Student: The target is CheY, with this sequence: MTTKRILIIDDDDGVREIIQMCLEVAGGWEVITACCGSDGLDLAQKAQPDAILLDVMMPEMDGATTFKYLQANPETQHIPTILLTAKAKMSEKQQFIQLGVTGVITKPFEAMDLVNQIRTLLQWTE

The starting minibinder is: GEEELERDMEEVYREAKEELEEELGEPVDEEILKYYYGPAFWLMRNFLEMVKADGSLSKKDKERKKERGLVLTKNFIKFQYLQRLLQ

Predicted structure:
């Protein structure tokens, strides 16, 4: 039985810490965090997480741009990435899926729903 | 034990309520706030079990993580309440 590792990239310290606690406690996963897109890119390469949870709305480098860099890098392009977004319209979700993200989770979310949504999108059994 | 956790979480609930009322300028809907208390309690209990089981942590680090966890569960209750209002 191997523990999954998730990288959370989110510039909001409070939201990031709440998500981390939820994933660790309810998911049983190892969590590592980055507070911005550029640090997230570096950490994704160095730590090779099993998945990335990536907030869309970040200053300087937003999540869509961050994902494009993850895809462009052979050392990180294999890591499934799930976007967190307040934008829930079907056209916006389709645009993100067309970029190649594994899934999209919309805000607002219930903490327990987040873990279940991640398991479903990644096809994780634990 | 469980009695200490209950006292700590009752204080967390009280603080969350007070902070929300101050920030919003109006009384909270306690039906909504209490809805998130149960999940917060479960989250904190299990978090403490994880901290207790982590053999790499000193006694001082475990206390620091407990104090941090209480702050995070307070913020969890506030966050979920505010998200509910935006729906």
């Amino acid at each position: 039985m191997t523990t999954k590792r998730i990288l959370i990239i989110d510039d909001d310290d409070g939201v990031r810490e709440i998500i981390q606690m939820c994933l660790e406690v309810a998911g049983g996963w190892e969590v590592i965090t980055a507070c911005c897109g550029s640090d997230g890119l570096d950490l994704a390469q160095k730590a090779q997480p099993d998945a990335i949870l990536l907030d869309v709305m970040m200053p300087e480098m937003d999540g869509a741009t961050t994902f494009k860099y993850l895809q462009a890098n052979p050392e990180t392009q294999h890591i499934p990435t799930i976007l967190l977004t307040a934008k829930a319209k079907m056209s916006e979700k389709q645009q993100f899926i067309q970029l190649g993200v594994t899934g999209v989770i919309t805000k607002p979310f219930e903490a327990m729903d987040l873990v279940n949504q991640i398991r479903t999108l990644l096809q994780w059994t634990e | 034990g469980e009695e200490e956790l209950e006292r700590d979480m009752e204080e967390v609930y009280r603080e969350a309520k007070e902070e929300l009322e101050e920030e919003l300028g109006e009384p909270v809907d306690e039906e909504i706030l209490k809805y998130y208390y149960g999940p917060a309690f479960w989250l904190m209990r299990n978090f403490l079990e994880m901290v207790k089981a982590d053999g790499s942590l000193s006694k001082k680090d475990k206390e620091r993580k407990k104090e941090r966890g209480l702050v995070l569960t307070k913020n969890f209750i506030k966050f979920q309440y505010l998200q509910r209002l935006l729906q």

Tutor: The structures and binding effects discussed here may be plausible, but all are computed, not measured.

Student: What does L33→I + P39→L do to the binder?

Tutor: The modelled interface improves, and this variant becomes the baseline. Neither position, both in helix 2, had a steady target contact, but L39 now grazes CheY's M112. The binder's L43 and F76 also gain packing against that methionine, and its Q80 against CheY's E110. Removing a proline may steady the helix, though neither change is tested alone.

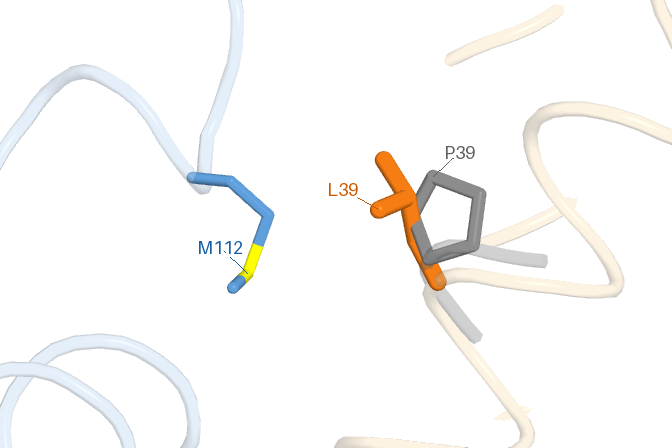
P39→L is shown near CheY's M112, with the old side chain gray, the new one orange and the target blue. Only one of the repeated predictions is pictured each time, with dashes for its possible hydrogen bonds; the text goes by what most predictions agree on, which may be fewer bonds.

Student: And T73→I + Q80→H, in helix 3?

Tutor: Predicted binding is greatly reduced. Isoleucine keeps threonine's contact with CheY's M21. Histidine still rests against CheY's E110, but loses glutamine's hydrogen bonds to that residue and the A111 backbone, perhaps because a ring cannot match the amide's geometry. The binder's F79 also leaves CheY's F109.

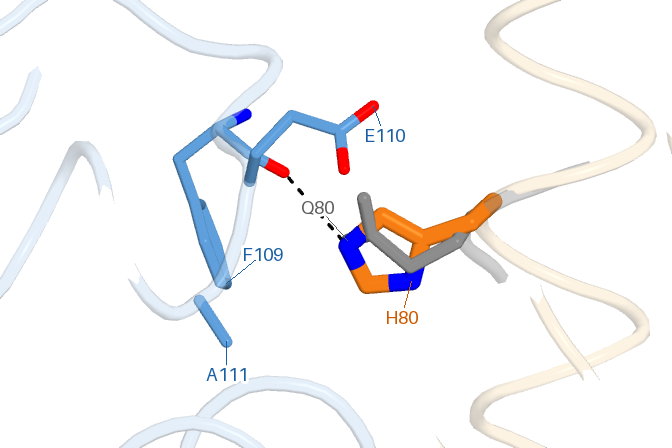
Q80→H is shown with CheY's F109, E110 and A111.

Student: How does L43→A + G69→I fare?

Tutor: It comes out far behind in the prediction, with no reliable placement on CheY. Alanine probably cannot fill leucine's space against the target's C22, V25 and M112, while isoleucine may crowd its M21, which glycine only brushed.

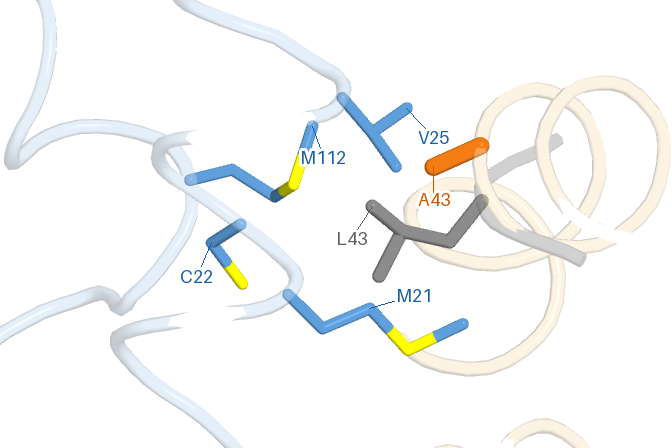
L43→A is overlaid on the baseline pose beside CheY's M21, C22, V25 and M112.

Student: What about N46→R + M50→R?

Tutor: The modelled interface deteriorates sharply. Both positions still touch CheY's V25, and position 50 trades packing on its E24 for a hydrogen bond to that backbone. However, the binder's L43, F76 and Q80 lose the packing they gained earlier, suggesting that the long, charged arginines disturb the wider fit.

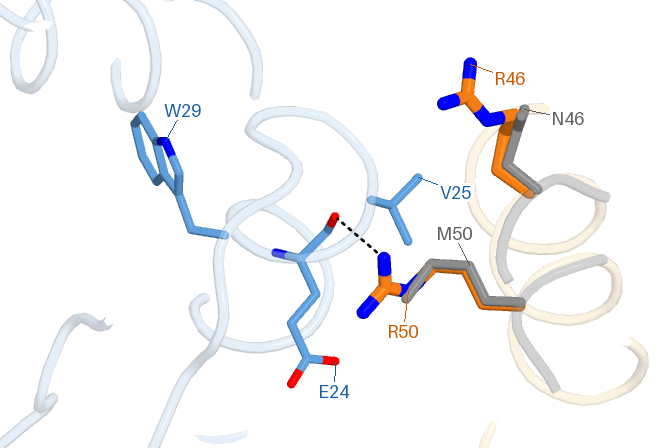
N46→R + M50→R is shown with CheY's E24, V25 and W29.

Student: What follows from L43→K + Q80→M?

Tutor: The pair is predicted to be severely damaging, and the binding arrangement becomes uncertain. Lysine would bring a charge into leucine's nonpolar patch, and methionine cannot reproduce glutamine's hydrogen bonds. Either could be responsible.

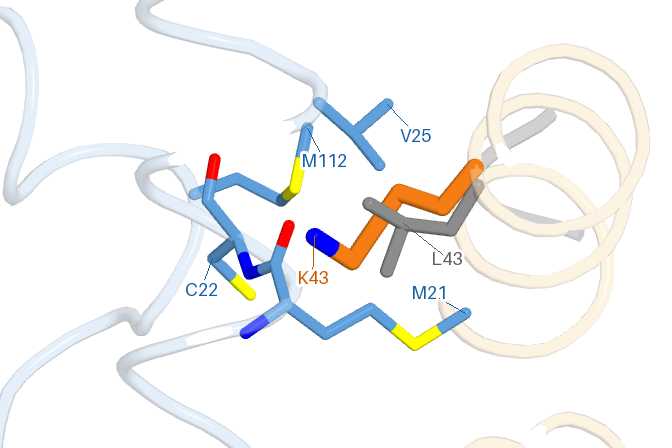
L43→K is overlaid on the baseline pose beside CheY's M21, C22, V25 and M112.

Student: And Y35→V + L39→Y?

Tutor: Predicted binding is improved, so both changes enter the baseline. Position 35 has no steady target contact before or after. The larger Y39 lies against CheY's M112, which leucine only grazed, and the binder's Q80 gains a hydrogen bond to the target's F109 backbone. These contacts may help, but the two changes cannot be separated.

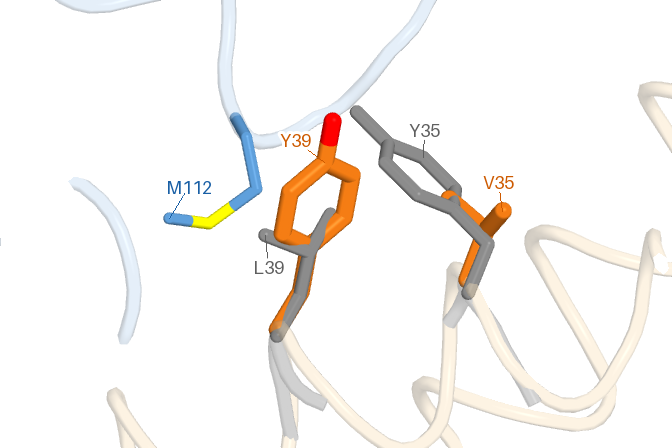
Y35→V + L39→Y is shown with CheY's M112.

Student: What happens with L43→F + L72→K?

Tutor: This variant falls far behind in the prediction. Phenylalanine keeps leucine's partners and adds CheY's M21, but lysine only skims the target's E17 and M21, where L72 sat snugly. The binder's Y36, N46 and F47 also lose packing. Crowding by the ring or poorer nonpolar coverage at 72 could explain it.

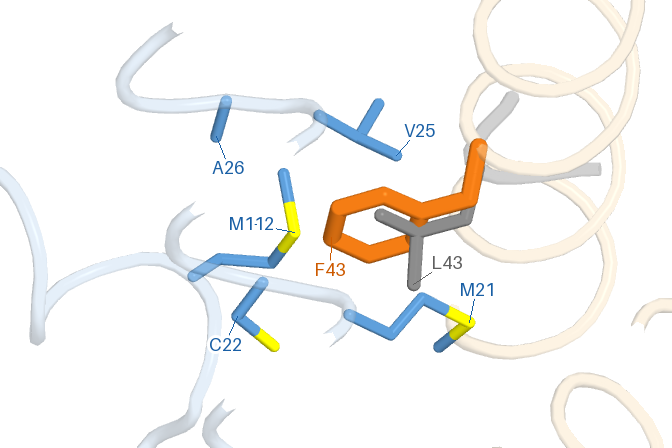
L43→F is shown with CheY's M21, C22, V25, A26 and M112.

Student: How about L43→Y + Q87→W?

Tutor: It is predicted to be strongly deleterious, leaving no trustworthy pose. Tyrosine may force bulk and a hydroxyl into the nonpolar patch. At the binder's tail, tryptophan replaces a glutamine that touched CheY's P108, with an unknown share in the result.

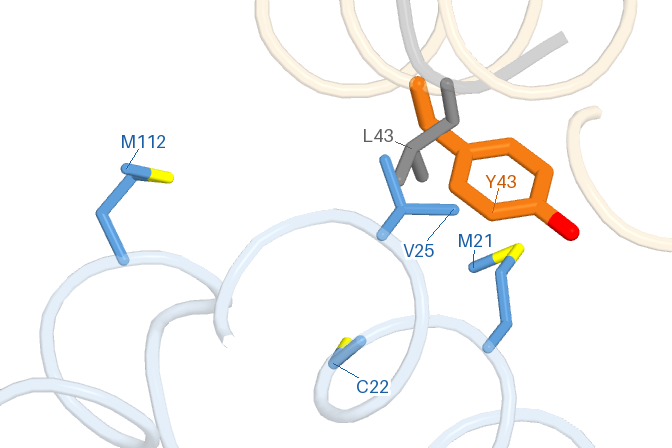
L43→Y is shown with CheY's M21, C22, V25 and M112.

Student: And L72→Y + Q80→Y?

Tutor: Predicted binding is much reduced, and the new contacts cannot be assigned. The rings may fit poorly where leucine met CheY's E17 and M21 and where glutamine bonded to the backbone of its F109 and A111.

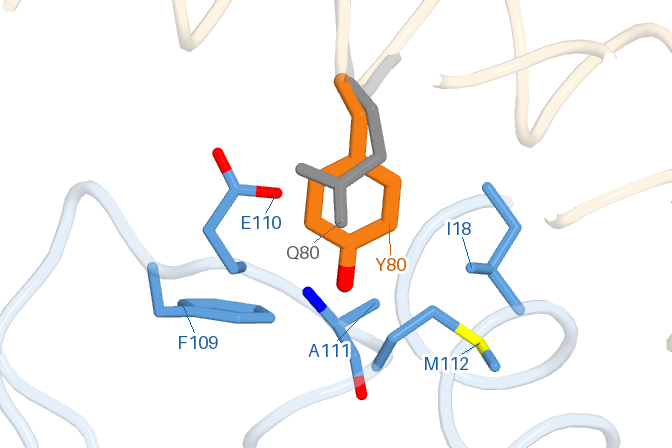
Q80→Y is overlaid on the baseline pose beside CheY's I18, F109, E110, A111 and M112.

Student: What does W42→F + M50→D do?

Tutor: The modelled interface deteriorates badly, with no dependable arrangement. Phenylalanine offers less surface than the tryptophan covering CheY's V25, A26 and M112. Aspartate would put a negative charge where methionine lay against the target's E24 and V25, possibly repelling that glutamate.

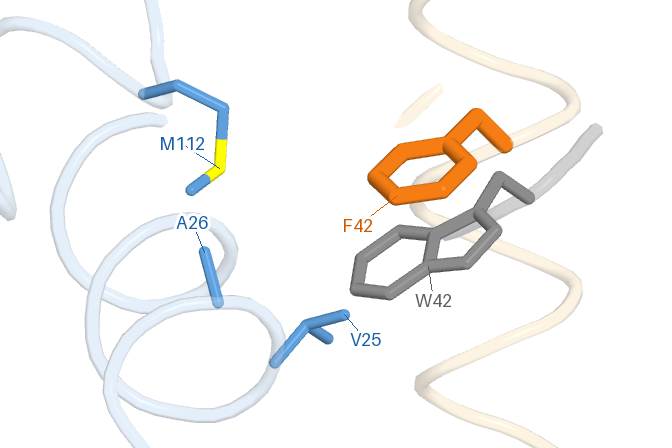
W42→F is shown with CheY's V25, A26 and M112.

Student: What of M50→R + Q80→S?

Tutor: It is predicted to be very damaging, and the binder's position is unresolved. Serine is probably too short for glutamine's bonds to the target backbone. Arginine again replaces nonpolar methionine, but again in company, so its own cost is unknown.

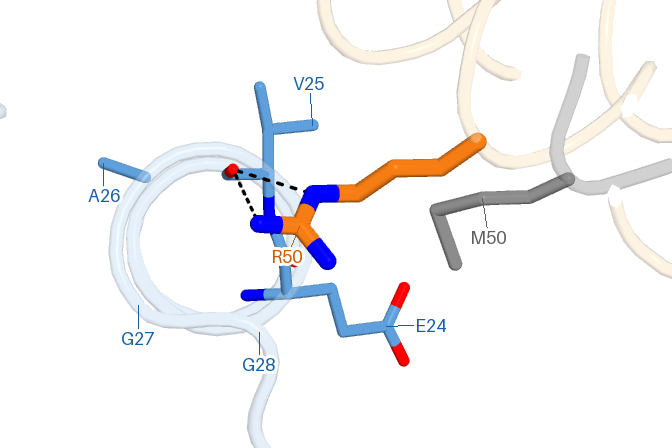
M50→R is shown with CheY's E24, V25, A26, G27 and G28.

Student: And Y39→I + Q80→A?

Tutor: That also comes out far behind, without a credible predicted pose. Alanine has no side-chain group for hydrogen bonding, and isoleucine may not reach CheY's M112 as tyrosine does.

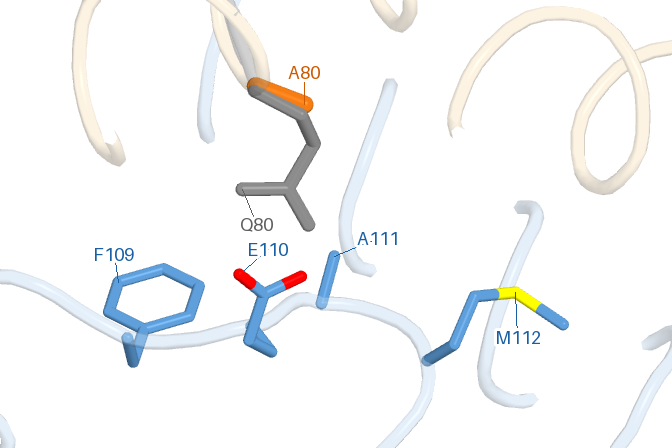
Q80→A is overlaid on the baseline pose beside CheY's F109, E110, A111 and M112.

Student: How does M44→Y + Q80→Y compare?

Tutor: Predicted binding is sharply reduced, and the docking is uncertain. The binder's M44 only brushed CheY's M21. Losing glutamine's bonds is a plausible cause, although extra bulk at 44 could also matter.

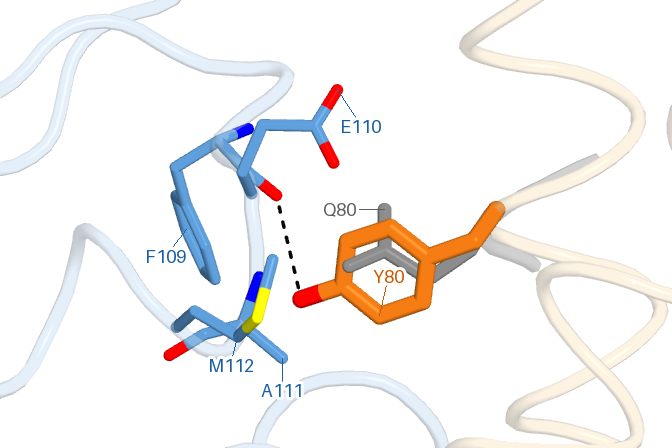
Q80→Y is shown with CheY's F109, E110, A111 and M112.

Student: What about N46→V + F47→Y?

Tutor: The pair is predicted to be highly deleterious. Valine preserves asparagine's contact with CheY's V25, while the ring at 47 stays on the target's M21 but leaves V25. That modest difference does not readily explain so large a drop.

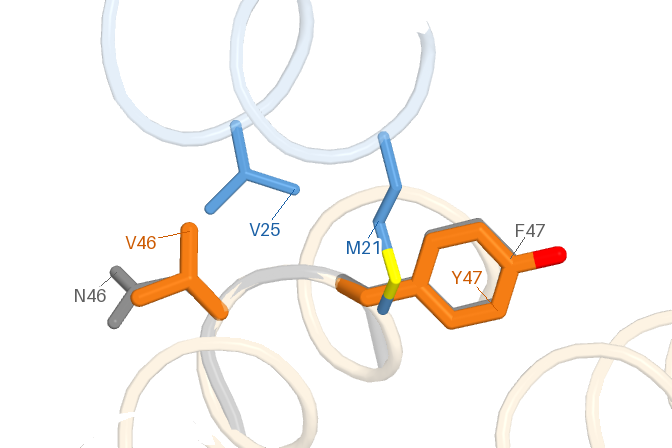
N46→V + F47→Y is shown with CheY's M21 and V25.

Student: And Y36→A + L43→F?

Tutor: The modelled interface deteriorates greatly, and no clear pose emerges. Alanine removes a tyrosine that both leaned on CheY's E110 and hydrogen-bonded to it. Phenylalanine may again be too bulky for leucine's place.

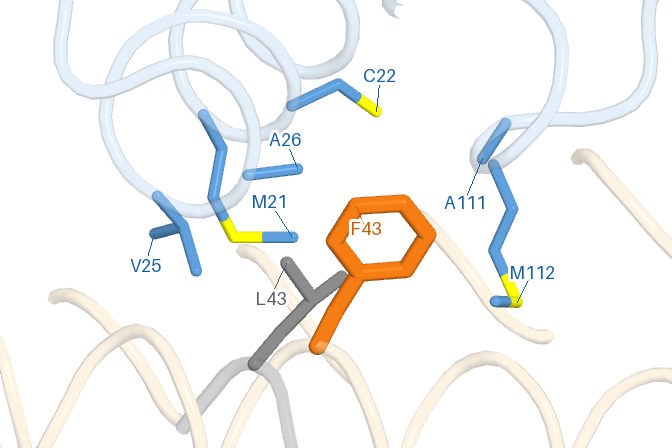
L43→F is shown with CheY's M21, C22, V25, A26, A111 and M112.

Student: What happens with Y39→L + L72→I?

Tutor: It comes out ahead in the prediction and becomes the baseline. Isoleucine retains leucine's contacts with CheY's E17 and M21 and adds I18, while the binder's L43 picks up that same M21. Position 39 returns to grazing the target's M112, and the binder's Q80 loses its bond to CheY's F109 backbone, so neither gain that came with Y39 seems essential. Isoleucine's branching may suit the target helix better, though its effect is not isolated.

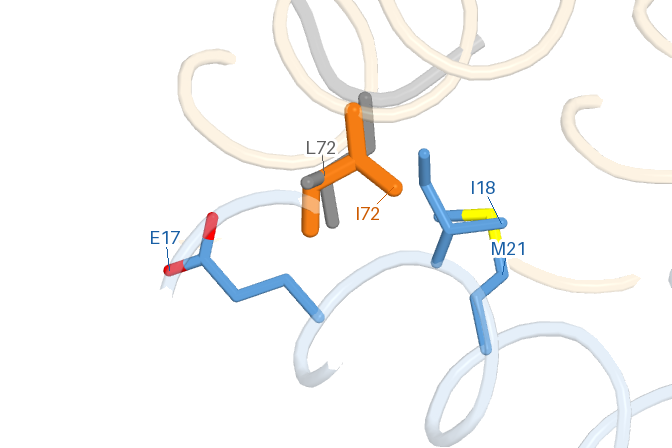
L72→I is shown with CheY's E17, I18 and M21.

Student: How does W42→V + N75→Y fare?

Tutor: Predicted binding is heavily reduced. Tyrosine settles against CheY's I18, which asparagine hardly reached, but valine keeps none of tryptophan's contacts. The binder's Q80 regains the bond to CheY's F109 backbone while losing that to E110, and the binder's Y36 and F76 lose some packing. Tryptophan's broad coverage probably outweighs the gains.

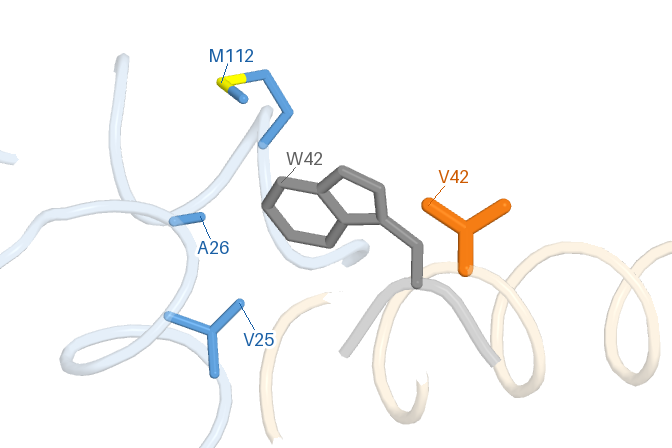
W42→V is shown with CheY's V25, A26 and M112.

Student: And M50→T + I72→N?

Tutor: It is predicted to be severely damaging, with no reliable placement. Both changes swap nonpolar side chains for polar ones, which probably cover CheY's I18, M21 and V25 less well.

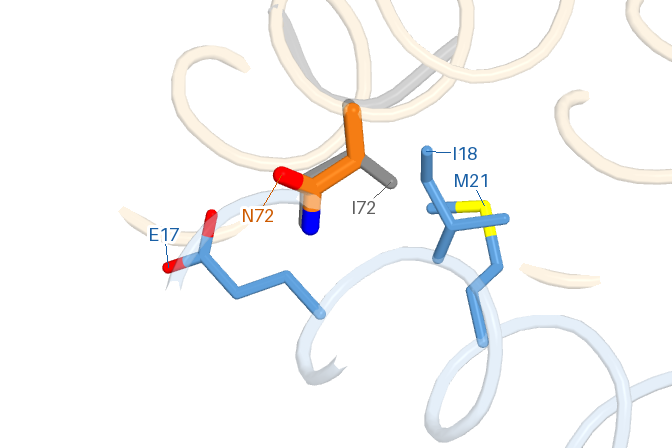
I72→N is overlaid on the baseline pose beside CheY's E17, I18 and M21.

Student: Which design is best overall?

Tutor: The one carrying L33→I + Y35→V + P39→L + L72→I, which is far ahead of the start in the prediction: GEEELERDMEEVYREAKEELEEELGEPVDEEIIKVYYGLAFWLMRNFLEMVKADGSLSKKDKERKKERGLVITKNFIKFQYLQRLLQ

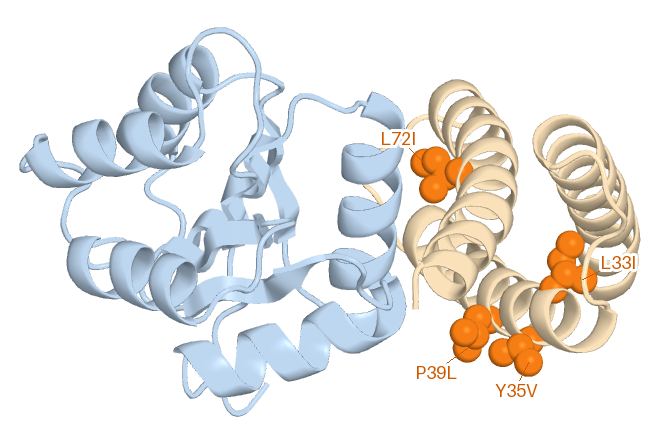
The final complex is shown with CheY pale blue, the binder pale orange and side chains that differ from the start as orange spheres.

Student: So what does CheY want from a binder?

Tutor: The predictions favor close nonpolar packing over its I18, M21, C22, V25 and M112. The binder's helix 2 supplies a broad ring at W42, leucine at 43, phenylalanine at 47 and methionine at 50. Helix 3 adds branched I72 and aromatic F76 and F79. Around that patch, they favor polar partners: the binder's R68 forms a salt bridge with CheY's E17, while Y36 and Q80 hydrogen-bond to the target's E110, and Q80 also to its A111 backbone.

Because the changes come in pairs, individual preferences remain inferences. Still, the predictions argue against replacing Q80, shrinking W42, making position 43 tiny, charged or aromatic, or putting polar or charged side chains at 50 and 72.